# A Minibinder Interface with a CheW-like Domain

The target is a CheW-like domain-containing protein from Bacillaceae.

Target sequence: MKDAFDEFKAVAFKIGSEEFAFHVEQVLSIEKTQRVTVVPAMPKHVQGVINLRGTITPVINLSTLLFSEAESNPHDYSSQRYIVVKYEDKPFALVVDEATDVLDIPHDSIQTNTITDQNIPSYLTGISKLENRLLTILDVDQLLISEASALKHETLNHSLGSVEHEIQHSR

Starting minibinder: SGKELKELAEVRDLPTFADRIKRLRSIAERLGVNFDEELDALEEMAKEGKPEYNETINAGIALITSFLTIAAEEALKNQ

Backbone model:
Amino acid sequence: MKDAFDEFKAVAFKIGSEEFAFHVEQVLSIEKTQRVTVVPAMPKHVQGVINLRGTITPVINLSTLLFSEAESNPHDYSSQRYIVVKYEDKPFALVVDEATDVLDIPHDSIQTNTITDQNIPSYLTGISKLENRLLTILDVDQLLISEASALKHETLNHSLGSVEHEIQHSR
Amino acid sequence: SGKELKELAEVRDLPTFADRIKRLRSIAERLGVNFDEELDALEEMAKEGKPEYNETINAGIALITSFLTIAAEEALKNQ
């Protein structure tokens, strides 16, 4: 007998060819993109703000945040979406290349042996292997805390802004 | 901490951009978060006083407030 705690509901999305998922309870909405009020001097992954139904909402390019030097440059910009997430009742709009699905992820589909790498970020909670899909599961709270922590401490991870790493990554 | 969270909630009630930027700079220093380059850029725009910059300055203040709120909440959890 399978009970309701054998799976959880998730919002799936793509950045490039890779597919990811958030727990649905962390997601407020999925929105079409709109013009962003650009703020100079902010880190590259922080595009600016939008006015989302009266609430000024930060816009974060998730590709740039996760891959540091990666530029999301899809051939079809009309597929891009904001996945609007919440942290302590504050909304944040995360730019993704495509919102693919809202689906149930069985807990037994999550493979934990990929978490042995000592460089695994705190926001990566698992990888789900479904029939033809590989979904990297991300925790929104830890993602936003990791981003804010990178701005808080000098001993932070290099993934958010190292030009040397960008050059090394492109070799 | 709770003091920083209260001060962050009050930023938009301050009368000038200069007051708001000064408040954010003080909070960032207390939380150990470096926003000096960003705040300097907003302050320079505010000094020019052009109305077309107002939306951008407000956006920058809102962004920095949002990130400092995350930092303040996390600091409170670690107390």

All structures here are computed, and each outcome comes from comparing predicted interfaces rather than from measurement.

## The hydrophobic patch around target V46

The first design changes the starting binder by E37I and L63P. Binder E37 only brushes target A41, while L63, in helix 4, rests on target V39, M42, V46, G48, V49 and P58. The predicted grip on the target loosens sharply. No reliable bound arrangement emerges, plausibly because proline disrupts the helix, although E37I may contribute. The start remains the reference, the best design so far and the basis for the next.

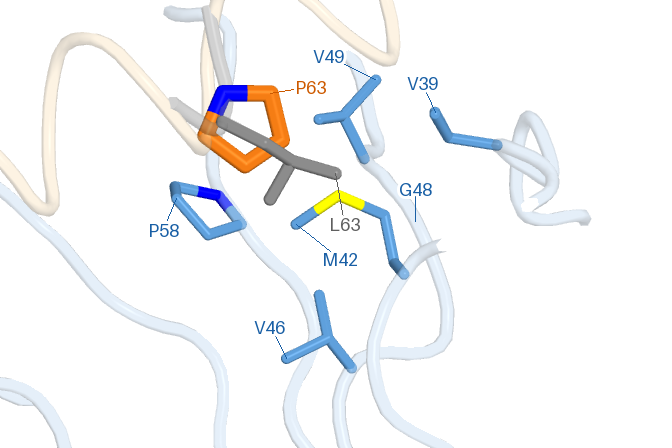
L63P, overlaid on the earlier pose near target V39, V46 and P58, with the old side chain gray, the new one orange and target residues blue. Only one of the repeated predictions is pictured each time, with dashes for its possible hydrogen bonds; a bond that most other predictions lack is treated as absent in the text.

L63I alone replaces the same leucine on that hydrophobic patch. Under this change, interaction with the target is predicted to be favoured. Isoleucine keeps every neighbour except target P58, and binder F67 now reaches target F92. A differently branched but equally hydrophobic side chain may let the helix settle better. This design becomes the reference.

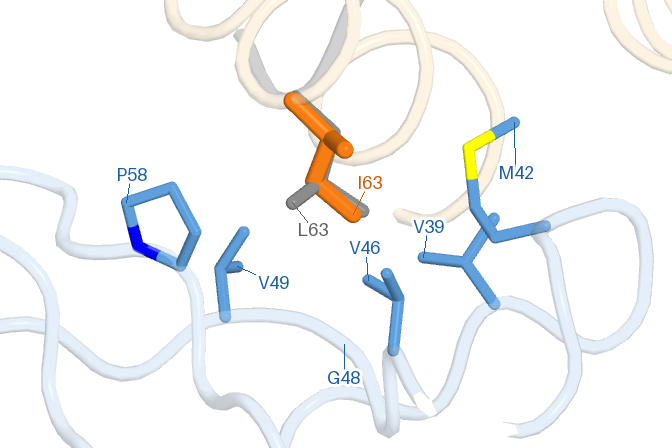
L63I among target V39, M42, V46, G48, V49 and P58.

L42R and F67M alter binder L42, which touches target M42, and F67, which meets target V46, I60, F92 and A148. In this model, the pair appears to leave the binder far worse at binding. The binder cannot be placed with confidence. A charge beside a nonpolar surface, the loss of a rigid ring, or both could be responsible, and neither change is kept.

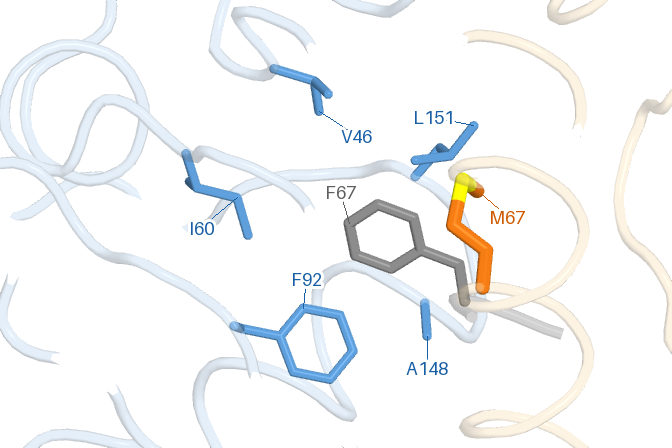
F67M, overlaid on the earlier pose beside target V46, I60, F92, A148 and L151.

E38P and I63L replace binder E38, against target M42 and P43, and restore leucine on the patch around target V46. The predicted outcome for engagement is an improvement. P38 lies against target A41 and M42, L63 regains target P58, and binder F35 reaches target M42. This new reference differs from the start only by E38P, so proline accounts for the gain over the start. Its nonpolar ring probably suits both these neighbours and its place early in helix 3.

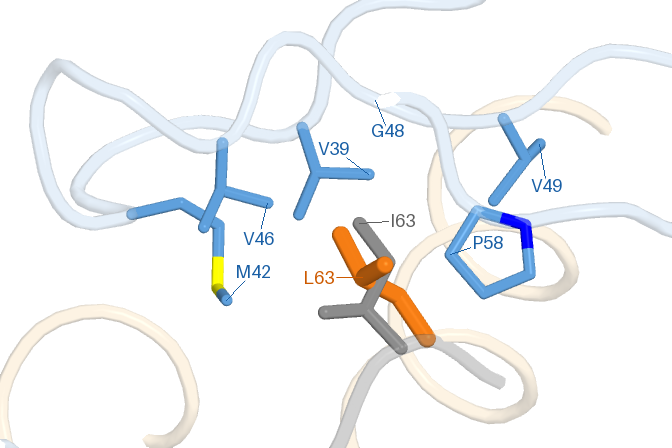
I63L among target V39, M42, V46, G48, V49 and P58.

## Along helix 4, from target T37 to Y87

A59I and I70M change binder A59, next to target T37, and I70, nestled among target Y87, F92, L144, I145 and A148. The computed verdict is strongly detrimental. I59 contacts target V49 instead, binder E55 loses its hydrogen bond to target T37, and M70 lets go of target I145 and A148. Crowding at 59 or a poorer fit at 70 could explain this, and the reference stands.

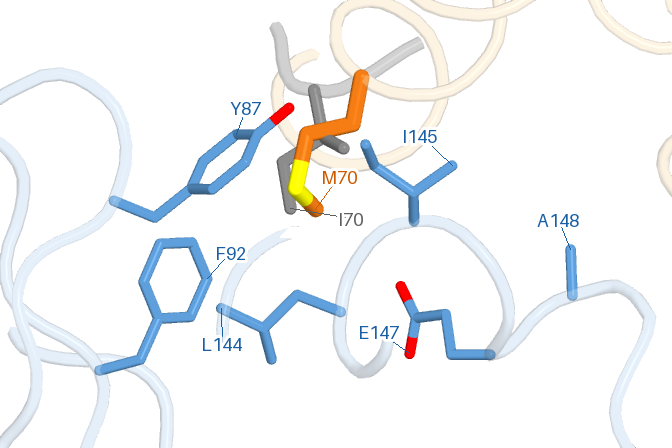
I70M beside target Y87, F92, L144, I145 and A148.

The next design pairs V33S, at a loop residue touching target K152, with A59T, facing target T37. Carrying both, the binder forms a predicted interaction much weaker than that of the reference. S33 only skims target K152, while T59 meets target T37, V39 and V49. Those added contacts may reflect crowding, though the lost valine could also matter. Both changes are dropped.

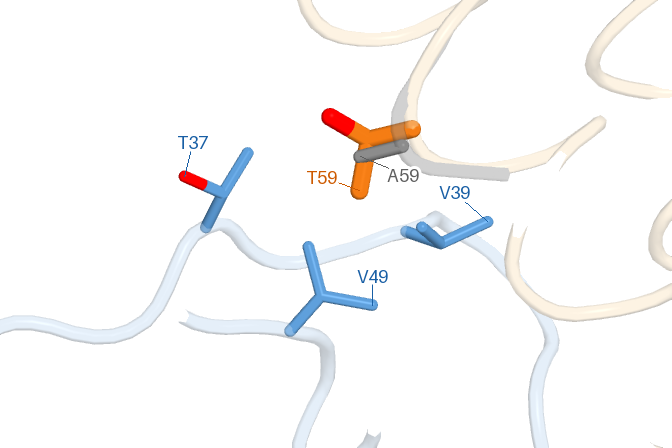
A59T beside target T37, V39 and V49.

T56Y replaces a binder threonine in light contact with target T37, V38, V39 and P40. The modelled grip loosens greatly. Tyrosine leans on target T37 and no contacts are lost elsewhere, so the contacts leave this result unexplained. The ring may simply be too bulky here, and T56 stays.

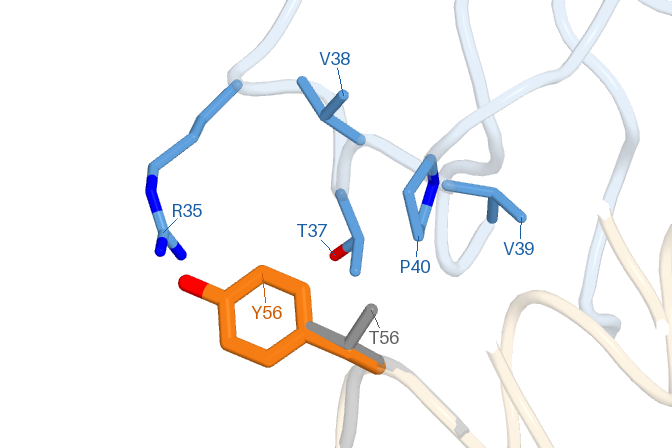
T56Y near target R35, T37, V38, V39 and P40.

I70T and K77T change the binder isoleucine lying between target Y87, F92 and the L144 helix, and the lysine that forms a salt bridge with target E88. Under these changes, interaction is expected to be heavily disfavoured. T70 retains only target Y87, and T77 has no lasting partner. New salt bridges from binder E73 and E74 to target K90 and K152, respectively, apparently cannot make up for these losses. The reference holds.

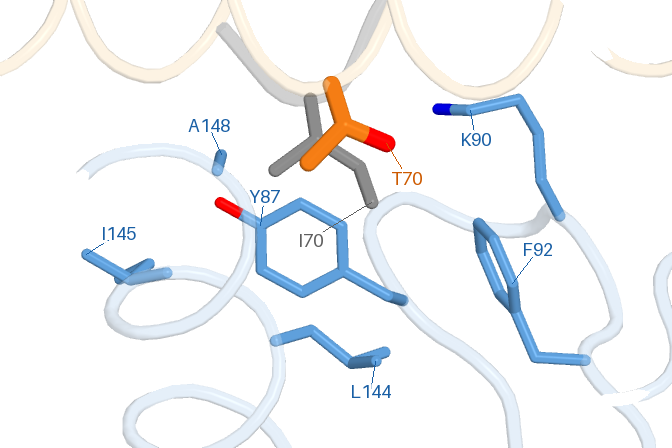
I70T near target Y87, K90, F92, L144, I145 and A148.

## The flanks near target M42 and E88

P38I and F67N replace binder P38, on target A41 and M42, and F67, now against target M42, V46, I60, E147 and L151. In this model, they appear to leave the binder much worse at binding. No trustworthy placement results. Small, polar asparagine is probably a poor substitute on this largely hydrophobic surface, but its effect cannot be separated from losing proline. Neither change carries forward.

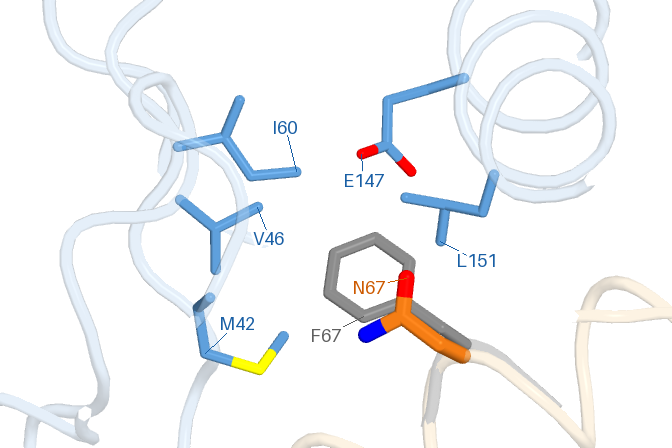
F67N, overlaid on the earlier pose beside target M42, V46, I60, E147 and L151.

P38V changes the same proline, along with E73H at a glutamate touching target Y87 and the like-charged E88. The predicted outcome for engagement is a large loss. The binder shifts position, V38 makes no persistent contact, and H73 keeps only target Y87. Any relief of repulsion seems outweighed by disturbed packing, so the reference is unchanged.

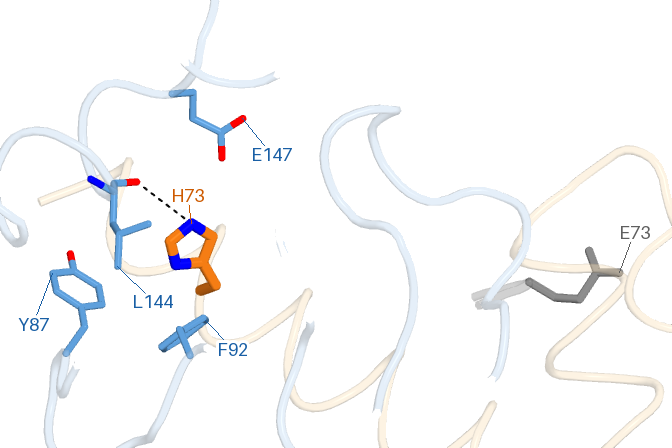
E73H near target Y87, F92, L144 and E147, with the old binder overlaid on the new pose.

A59L and E74K alter binder residues that touch target T37 and I145, respectively. The modelled verdict is severely detrimental. L59 reaches target T37, V49 and I56, and K74 still meets I145, but binder E55 again loses its hydrogen bond to target T37. Bulk at 59 may wedge the surfaces apart, although the charge reversal could share the blame. The design is set aside.

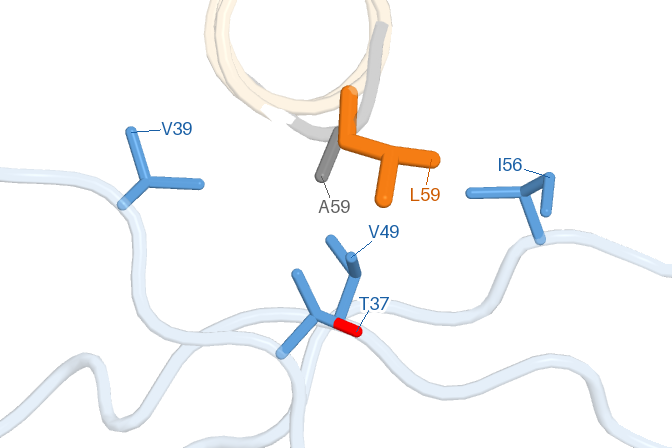
A59L beside target T37, V39, V49 and I56.

## The binder loop and the faces of helices 3 and 4

N34D and E37K change binder N34, which grazes target L151 and K152, and E37, which grazes target A41. Carrying them, the binder forms a predicted interaction that roughly matches that of the reference. D34 makes a backbone hydrogen bond with target L151 and touches H153, while K37 stays marginal. These edge positions probably leave their charges in solvent. Neither change is adopted.

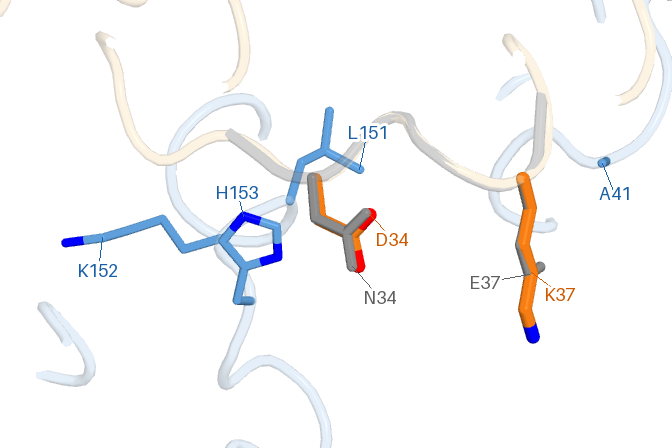
N34D and E37K with target A41, L151, K152 and H153.

A59G and E73Y replace the binder alanine on target T37 and the glutamate beside target Y87 and E88. The predicted grip tightens. G59 lightly brushes target V39, V49 and I56, and Y73 keeps both neighbours without a negative charge. Binder L42 gains contact with target P40, and binder S66 with target P58. Closer seating of the helix, relief of repulsion, or both may help. This design becomes the reference.

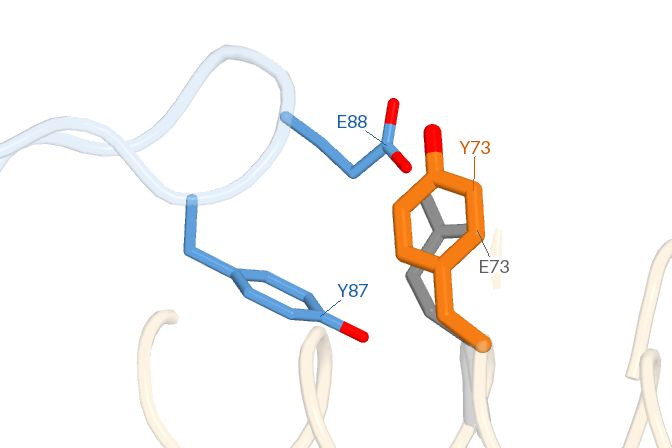
E73Y beside target Y87 and E88.

L63P and E74Q change the binder leucine on target V39, M42, V46, V49 and P58, and the glutamate on target I145. Under this pair, interaction is predicted to be strongly disfavoured. As with the earlier L63P design, no dependable complex forms in the model. Proline lacks the backbone NH needed within a helix, making it the likelier cause, though it is never tested alone. Both changes are discarded.

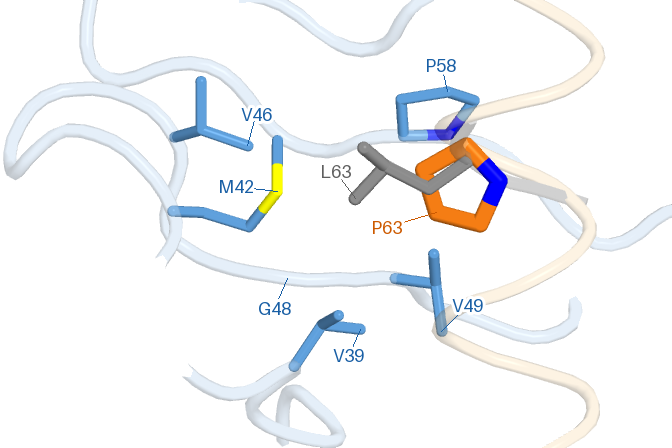
L63P, overlaid on the earlier pose among target V39, M42, V46, V49 and P58.

E44K and M45K lie in binder helix 3, where E44 has no regular target partner and M45 just reaches target P40. In this model, they appear to leave the binder about as good at binding. The lysines are similarly remote from the target, which probably explains the tolerance. The reference stays.

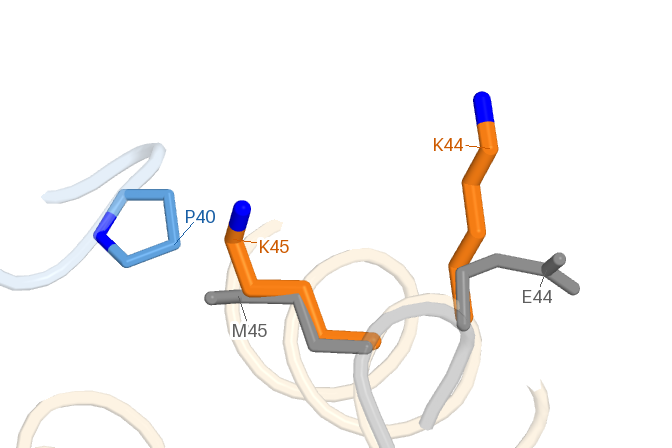
M45K and E44K near target P40.

V33L and Y73V replace binder V33, against target L151 and K152, and Y73, against target Y87 and E88. The computed outcome for engagement is essentially no change. Both new residues keep those partners, suggesting that position 73 needs no aromatic ring, at least alongside L33. The reference is retained.

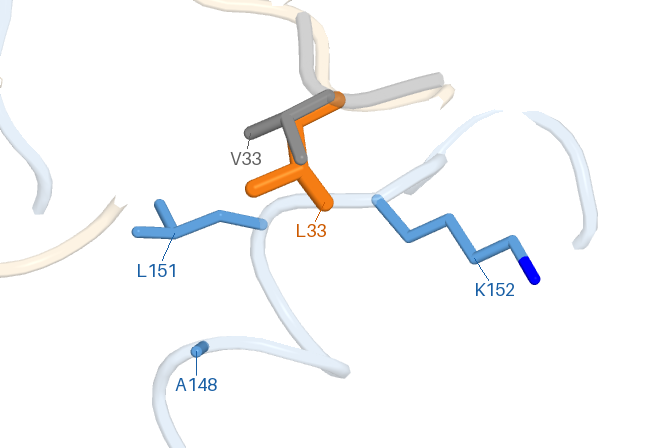
V33L beside target A148, L151 and K152.

N34Y changes a binder loop residue in glancing contact with target L151 and T155. The predicted verdict is inconsequential. Tyrosine finds no stable partner and probably faces solvent, while binder E55 loses a salt bridge to target R35 at no evident cost. The change is not kept.

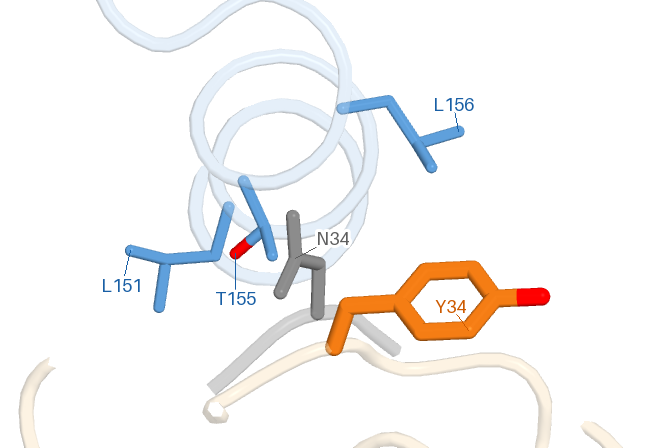
N34Y near target L151, T155 and L156.

## The whole interface

The best design overall carries E38P, A59G and E73Y, and is predicted to bind far better than the start, with a confidently modelled interface.

Final sequence: SGKELKELAEVRDLPTFADRIKRLRSIAERLGVNFDEPLDALEEMAKEGKPEYNETINGGIALITSFLTIAAYEALKNQ

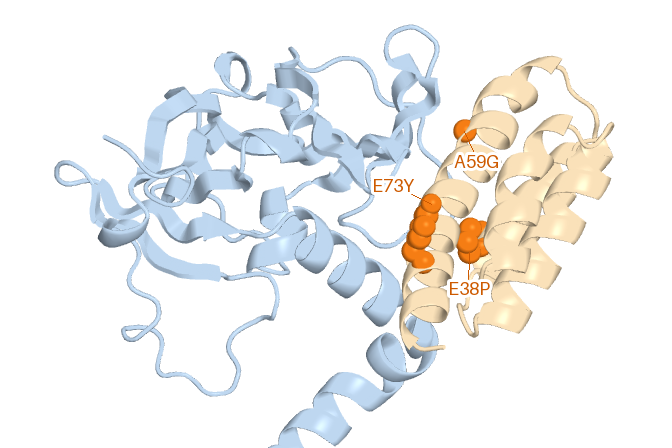
The final complex, with the target pale blue, the binder pale orange and side chains that differ from the start as orange spheres.

The predictions favour an unbroken helix presenting three hydrophobic binder residues: leucine or isoleucine at 63 against target V39, V46 and V49, phenylalanine at 67 against target V46 and I60, and isoleucine at 70 against target Y87, F92 and L144.

Around this core they favour binder proline at 38 beside target A41 and M42, and threonine over tyrosine at 56. Paired changes also point, less certainly, to a very small residue at 59, with binder E55 still hydrogen bonded to target T37, and to tyrosine or valine at 73 beside target E88. Valine or leucine serves at binder position 33, while 34, 37, 44 and 45 tolerate the changes tried.

The designs that fare worst in prediction include those with proline at 63, extra bulk at 56 or 59, or replacements for F67 or I70, although most of these carry a second change that may share the cost.